The target is an SIS domain-containing protein from the Terrabacteria group: MNYRQTYQSILSECNIALEKVREEDVKQCIELILQAEKVFFIGVGRVKLAIEAFAKRLSHLGVYSVIVGQITEPAMTDKDILIVASGSGESLIPVAIAQKAKQIGGKIIHLGSNPHSSLAPITDVMVRIPVQTKLYLADEIQSEQPMSSLFEQSLLLLGDTIAKMIVEKEKIQLKSLWKFHANLE

The starting design is a 67-residue minibinder: SNNSRSLSDVLADAAERALKAIEDGDDEFLRAFFLDMHGSDVLTPEAIEKIREAAREIIAILEQQHQ

In silico complex, binder last:
């Protein structure tokens, strides 16, 4: 497989995965992000890299984004939200942190693949990327884990998609405000 | 601390529990912790050292947060 065929295969898989994401869940996720005082993020392993990229993208847009465990981490309050990135929703640390966030009174967004995980009872909004079918077959999967890579790739693109949707929403709101002001002259 | 609502306190608790699990031989917890931190659940002597290092780093970071 040559370079072009290889990247086109990856993009095709990501397109199929993102096509299965429910837009209404993404819209609810955006609403929670924009209403929150602070948005906290947790993910482990390679998922952590994608979630940190998402957090940084939102910071550029003026969202108060916090990586759980960063040196300057502020306290969470009930006006804040936690975004948990975990395909299975069964990772030890993300689940434990989500339980604490819920006890504090914060809202939980789950970015993952398994809607029936330990996170389900405490999740306020789940944005599901349903890419776990081959990893569900628990046999001799190689160390690269192609399906794990697809979740990570899709999560990165989902984060950029959400950021772009926020920018477009703000542009529409500003345009509507200017029309209103012009009509009142 | 003056920040009892820090989500990182959960990380500290997990890190402290990992250090205790090494002493107690709680392999189930160690595998779950190692899977989160390094993407593997294979507990070799080298994995145990990586767990210890990761746990101590988490605790050190959280001590700095409380400065």
């Amino acid at each position: 497989m040559n370079y072009r065929q290889t990247y086109q295969s990856i993009l095709s898989e990501c397109n199929i995965a993102l096509e299965k994401v429910r837009e209404e869940d993404v819209k609810q996720c955006i609403e929670l992000i924009l209403q929150a005082e602070k948005v906290f993020f947790i993910g482990v392993g390679r998922v952590k890299l994608a979630i940190e990229a998402f957090a940084k993208r939102l910071s550029h847009l003026g969202v108060y984004s916090v990586i759980v465990g960063q040196i300057t981490e502020p306290a969470m309050t009930d006006k804040d939200i936690l975004i948990v990135a975990s395909g299975s929703g069964e990772s030890l640390i993300p689940v434990a942190i989500a339980q604490k966030a819920k006890q504090i009174g914060g809202k939980i967004i789950h970015l993952g693949s398994n809607p029936h995980s330990s996170l389900a009872p405490i999740t306020d909004v789940m944005v599901r990327i349903p890419v776990q079918t081959k990893l569900y077959l628990a046999d001799e999967i190689q160390s690269e884990q192609p399906m794990s890579s697809l979740f990570e790739q899709s999560l990165l693109l989902l984060g950029d998609t959400i950021a772009k949707m926020i920018v477009e929403k703000e542009k529409i709101q500003l345009k509507s405000l200017w029309k209103f002001h012009a009509n009142l002259e | 601390s003056n920040n009892s609502r820090s989500l990182s306190d959960v990380l500290a608790d997990a890190a402290e529990r990992a250090l205790k699990a090494i002493e107690d031989g709680d392999d189930e917890f160690l595998r779950a912790f190692f899977l989160d931190m390094h993407g593997s659940d294979v507990l070799t002597p080298e994995a145990i050292e990586k767990i210890r290092e990761a746990a101590r780093e988490i605790i050190a970071i959280l001590e700095q947060q409380h400065q």

The site combines a largely hydrophobic surface with neighbouring loops. On binder helix 1, L7 sits among target F40, V68, M76, I97, K100 and A101. Helix 2 covers target L92 and I93, while helix 3 meets the target loop at Q70 and I71. All structures and outcomes here are computed rather than measured, and real binding may differ.

Swaps name binder residues, and each mutant is made from and compared with the working design, the best so far.

## Mutant 1: R5L and F33L

Following R5L and F33L, the complex is predicted to be far less stable. Originally, loop residue R5 hydrogen-bonds to target M76, backbone to backbone, and F33 in helix 2 rests against target L92 and I93. The mutant cannot be placed reliably, and neither swap can be blamed alone.

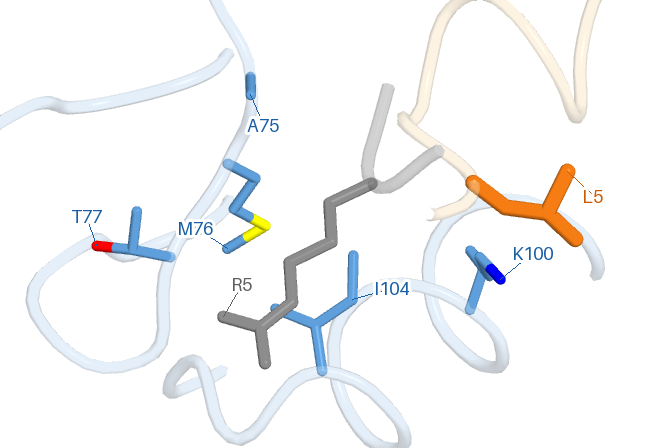
R5L overlaid on the earlier pose near target M76, K100 and I104, with the old side chain gray, the new orange and target residues blue. In every panel, a dashed line is a polar contact in that particular model; the discussion ignores those that don't recur across predictions.

## Mutant 2: S4E and F29I

With S4E and F29I, the binder is a much weaker predicted hit. Before the swaps, loop residue S4 only grazes target K100, while F29 in helix 2 lies against target L92. Isoleucine may fit there less well than the aromatic ring, but no dependable pose supports this, and S4E may contribute.

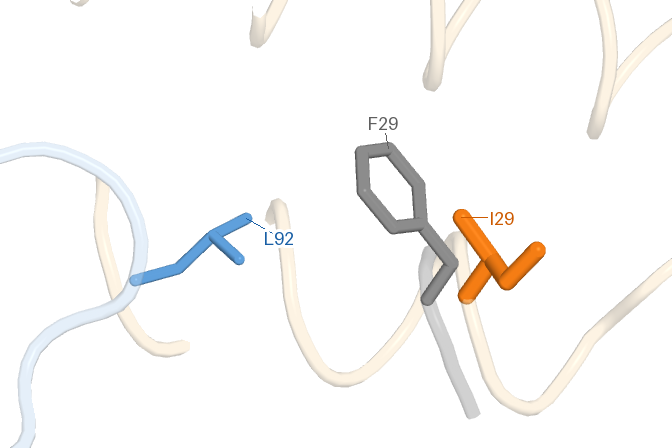
F29I overlaid on the earlier pose beside target L92.

## Mutant 3: L7F

For L7F, binding is expected to fall. Leucine occupies the hydrophobic pocket around target F40, V68, M76 and I97. Phenylalanine is also nonpolar, so its larger, rigid ring is the likely difficulty, although its placement is uncertain.

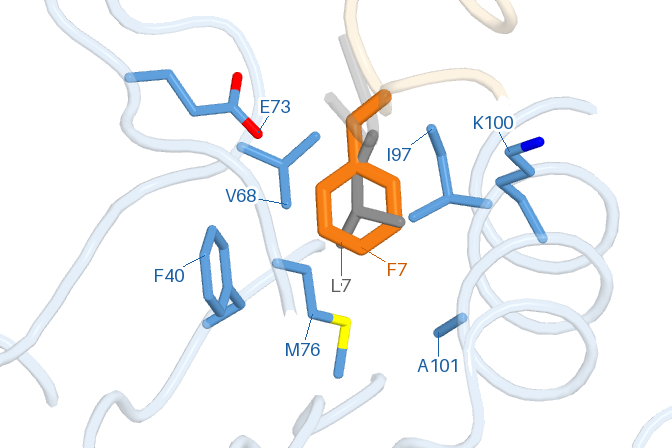
L7F among target F40, V68, M76 and I97.

## Mutant 4: L7F and Q65V

Following L7F and Q65V, the binder is predicted to bind more weakly. Valine lacks the amide with which Q65, in helix 3, hydrogen-bonds to the backbone of target Q70. However, the pose is unresolved and L7F is unfavorable alone, so the effect of Q65V remains unclear.

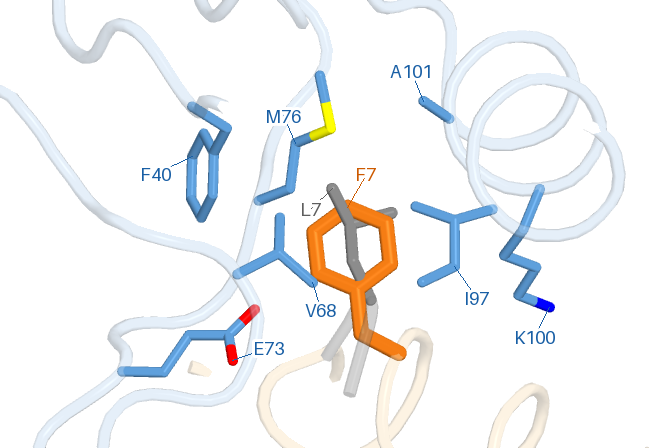
L7F with target F40, M76, K100 and A101.

## Mutant 5: S4N and L11K

S4N and L11K make the modelled complex far less stable. S4 has little contact to lose, whereas L11 in helix 1 leans on target I93. A charge beside this nonpolar residue is plausibly costly, though the swaps are not separated and yield no trustworthy pose.

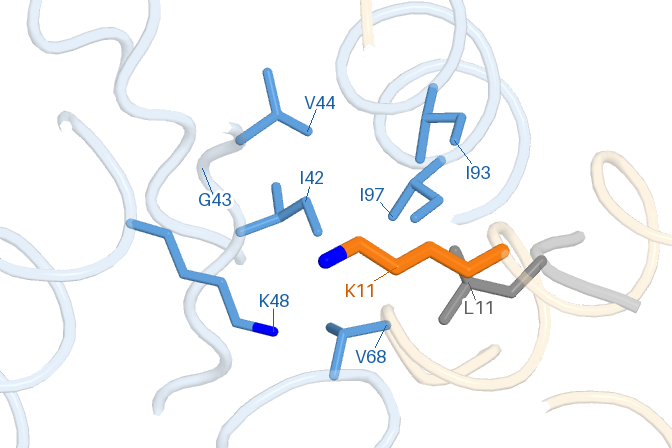
L11K overlaid on the earlier pose near target V44, K48, I93 and I97.

## Mutant 6: S6Y and S8G

The binder with S6Y and S8G is a far stronger predicted hit and becomes the working design. Where loop residue S6 merely brushes target E73, tyrosine lies against target P74 and A75. G8 in helix 1 keeps the backbone hydrogen bond to target E73 but gives up serine's bonds to target G69 and E73. The backbone of binder N2 also gains a bond to target K100. The ring's broad surface may outweigh the lost bonds, or glycine may allow a closer fit; the credit belongs to the pair.

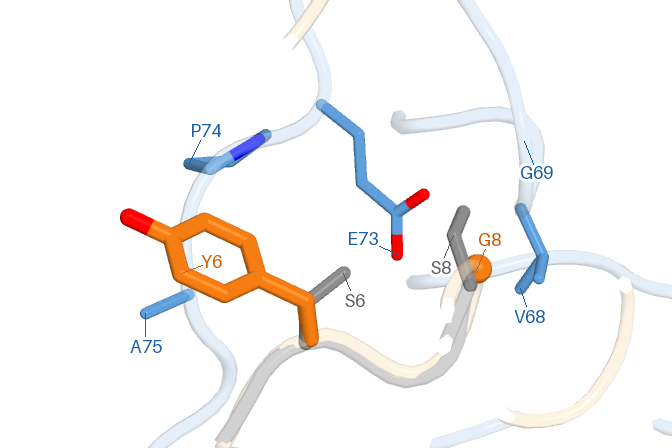
S6Y and S8G beside target G69, E73, P74 and A75.

## Mutant 7: Q65R

For Q65R, binding is expected to rise, and the swap is carried forward. Arginine loses glutamine's hydrogen bond to the backbone of target Q70, but stays against target I71 and forms a salt bridge with target E73. Its longer reach along this loop probably helps.

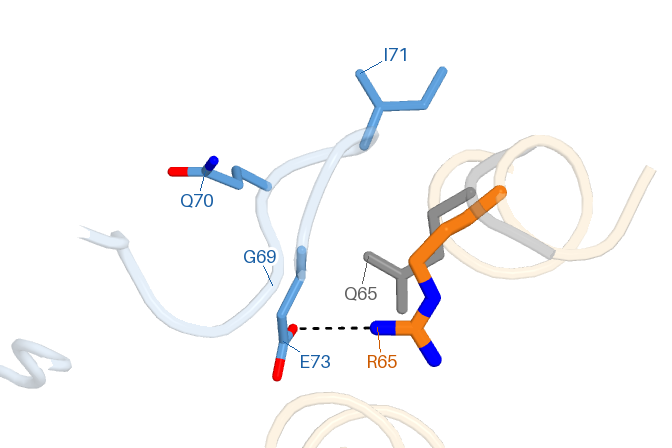
Q65R beside target Q70, I71 and E73.

## Mutant 8: D36T

Following D36T, the binder is predicted to bind far more weakly. D36 in helix 2 nestles against target V44 and S91 and hydrogen-bonds to the backbone of target L92 and I93. A carboxylate suits such a place, where a helix begins and backbone amides are exposed. Short, neutral threonine probably cannot substitute, though the mutant's pose is uncertain.

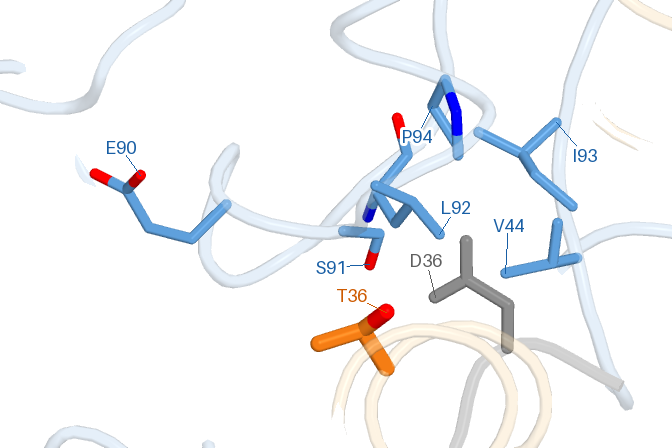
D36T overlaid on the earlier pose near target V44, S91, L92 and I93.

## Mutant 9: A14L and L62N

Following A14L and L62N, the computed complex is more stable, and both swaps are kept. In helix 1, leucine settles against target I93, which alanine scarcely reaches. In helix 3, N62 gives up leucine's contact with target G69. Binder R65 meanwhile trades its salt bridge for packing against target G69 and hydrogen bonds to the backbone of target G69 and Q70. Either the added hydrophobic contact or this rearrangement could explain the gain.

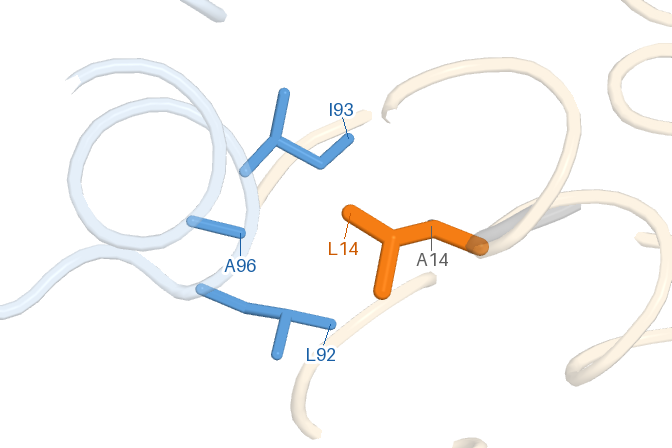
A14L near target L92, I93 and A96.

## Mutant 10: D36W and R65T

With D36W and R65T, the binder is a much weaker predicted hit. Tryptophan finds new contacts with target G43, K48 and P94 but loses the bonds to the backbone of target L92 and I93. T65 bonds to the backbone of target Q70 and I71, yet no longer reaches target G69 or E73. Binder L11 and F33 also lose packing. The new contacts apparently cannot repay these combined losses.

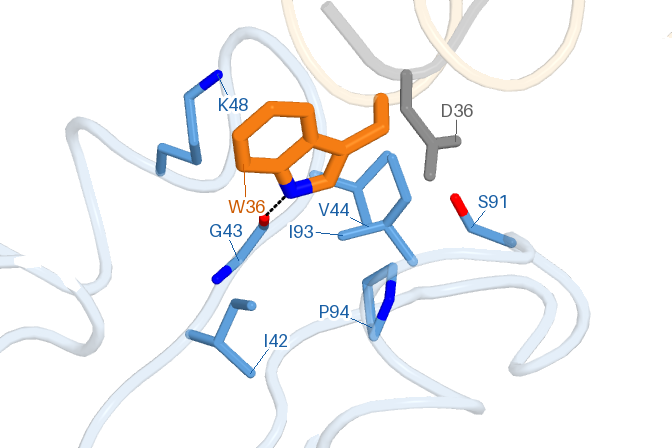
D36W among target G43, V44, K48, I93 and P94.

## Mutant 11: F33V and I61T

For F33V and I61T, binding is expected to hold, and the working design is unchanged. Valine retains only a glancing touch on target L92, and both it and binder L11 lose target I93. In helix 3, threonine meets target I71 as isoleucine does. The ring at position 33 thus seems dispensable in this combination.

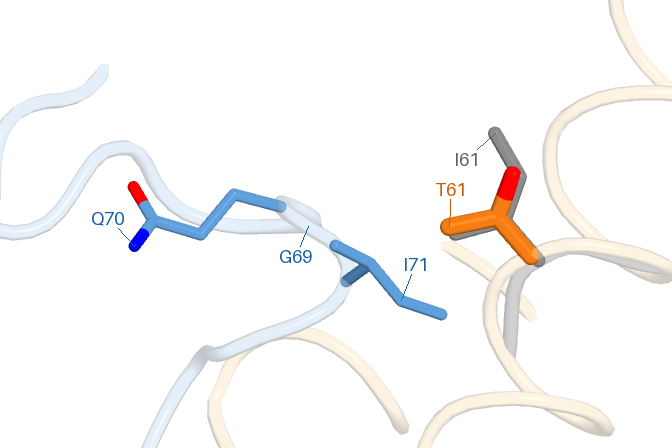
I61T beside target G69, Q70 and I71.

## Mutant 12: I61R

Following I61R, predicted binding is far weaker. Arginine leaves target I71 and finds no lasting partner. Although binder L11 gains target I97, binder R5, A32 and F33 lose target I104, L92 and I93, respectively. A long, charged side chain here may shift the whole binder in a way that compact isoleucine and threonine do not.

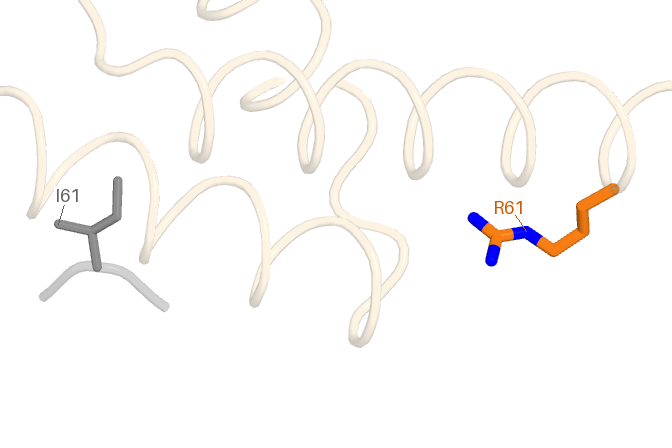
I61R with the old binder overlaid on the new pose, and no target residue near enough to draw.

## Mutant 13: R65M

With R65M, the modelled complex is about equally stable, and arginine stays. Methionine lies along target I71 and E73 without arginine's hydrogen bonds. Binder Q64 gains contact with target I71, while binder D36 loses its packing against target L92. Length and packing therefore seem more important than charge at position 65.

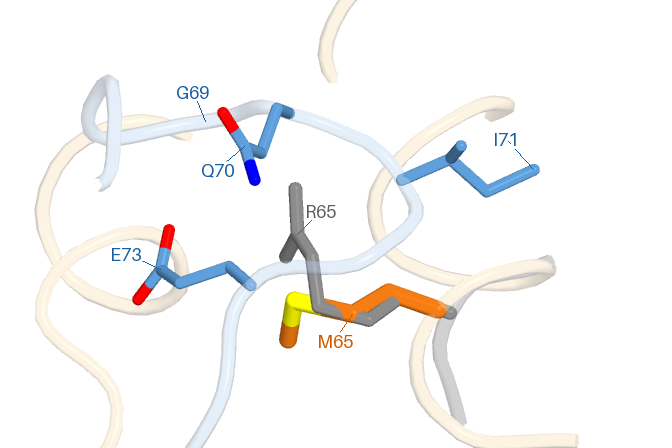
R65M beside target G69, Q70, I71 and E73.

## Mutant 14: D36E

The binder with D36E is a weaker predicted hit. Glutamate preserves the hydrogen bonds to the backbone of target L92 and I93 but no longer packs against the latter, and binder A32 and F33 lose target L92. The extra methylene may keep the carboxylate engaged at the price of pushing helix 2 outward.

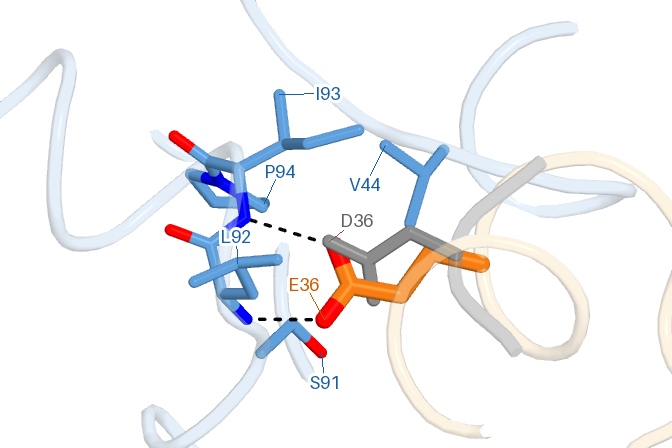
D36E near target V44, S91, L92 and I93.

## Mutant 15: D36R

For D36R, binding is expected to fall sharply. Arginine keeps contact with target V44, G45 and S91 but forfeits the bonds to the backbone of target L92 and I93, and binder A32 and F33 again lose target L92. Its side chain donates hydrogen bonds rather than accepting them, which probably explains why it fares worse than glutamate.

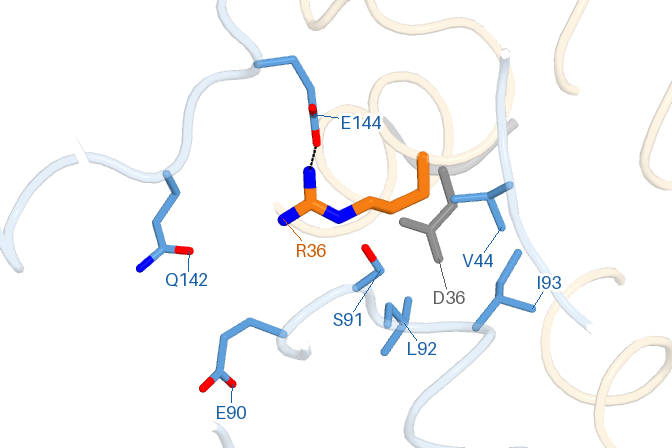
D36R near target V44, S91, L92 and I93.

## Mutant 16: M37I

Following M37I, the binder is predicted to bind about as strongly as before, and the swap is not kept. M37 in helix 2 rests on target I93, which isoleucine only skims, and binder D36 loses its packing against target L92. These contacts appear to contribute little.

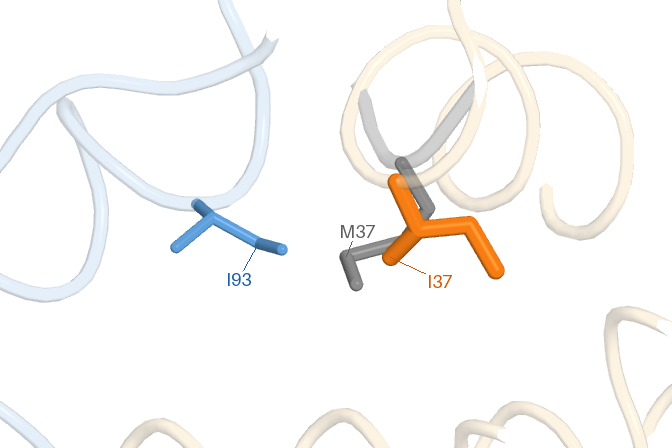
M37I beside target I93.

## Mutant 17: Y6L

Following Y6L, the computed complex is far less stable, with no reliable pose. Leucine presumably cannot reproduce the flat surface that tyrosine lays against target P74 and A75. Since G8 is still present, the result suggests that the tyrosine matters in its own right.

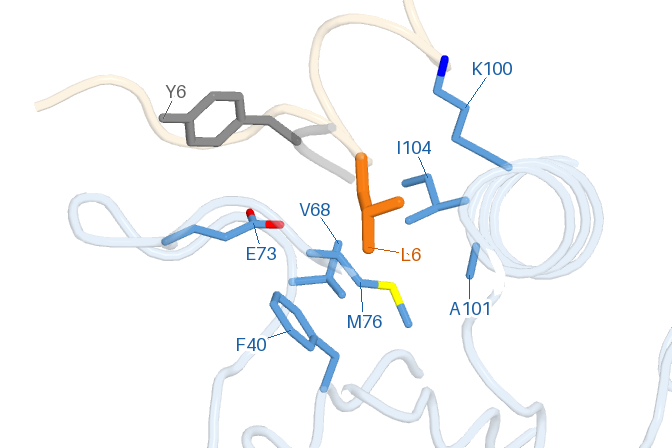
Y6L with target F40, V68, E73, M76 and K100.

## What the predictions favor

The best design overall is mutant 9, which carries S6Y, S8G, A14L, L62N and Q65R and is predicted to bind far better than the start, with a confidently modelled interface.

Its sequence is: SNNSRYLGDVLADLAERALKAIEDGDDEFLRAFFLDMHGSDVLTPEAIEKIREAAREIIAINEQRHQ

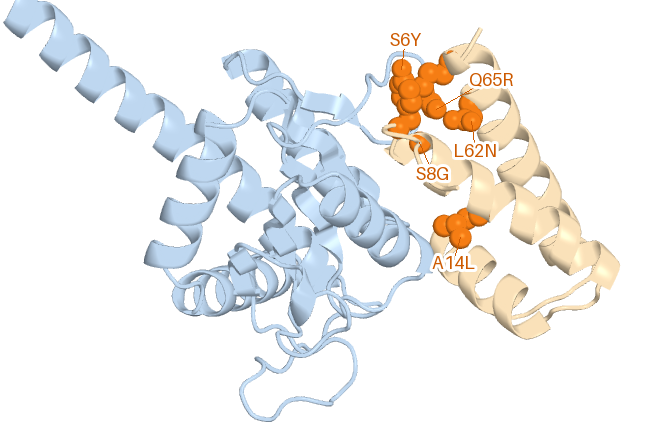
The final complex, with the target pale blue, the binder pale orange and side chains that differ from the start as orange spheres.

The predictions favor a binder anchored by tyrosine at position 6 against target P74 and A75, leucine at 7 in the hydrophobic pocket, and aspartate at 36 on the backbone of target L92 and I93. Beside target I71, they favor a compact side chain at binder position 61 and a long one, arginine or methionine, at 65. Leucines at 11 and 14 cover target I93, although their contributions, like those of binder G8 and N62, are never isolated. Binder positions 33 and 37 appear more forgiving.

The swaps to avoid, by these predictions, are leucine at 6, phenylalanine at 7, arginine at 61 and possibly lysine at 11. Every mutant that replaces binder D36 fares worse, even with glutamate, suggesting that this target calls for both the carboxylate and its short reach.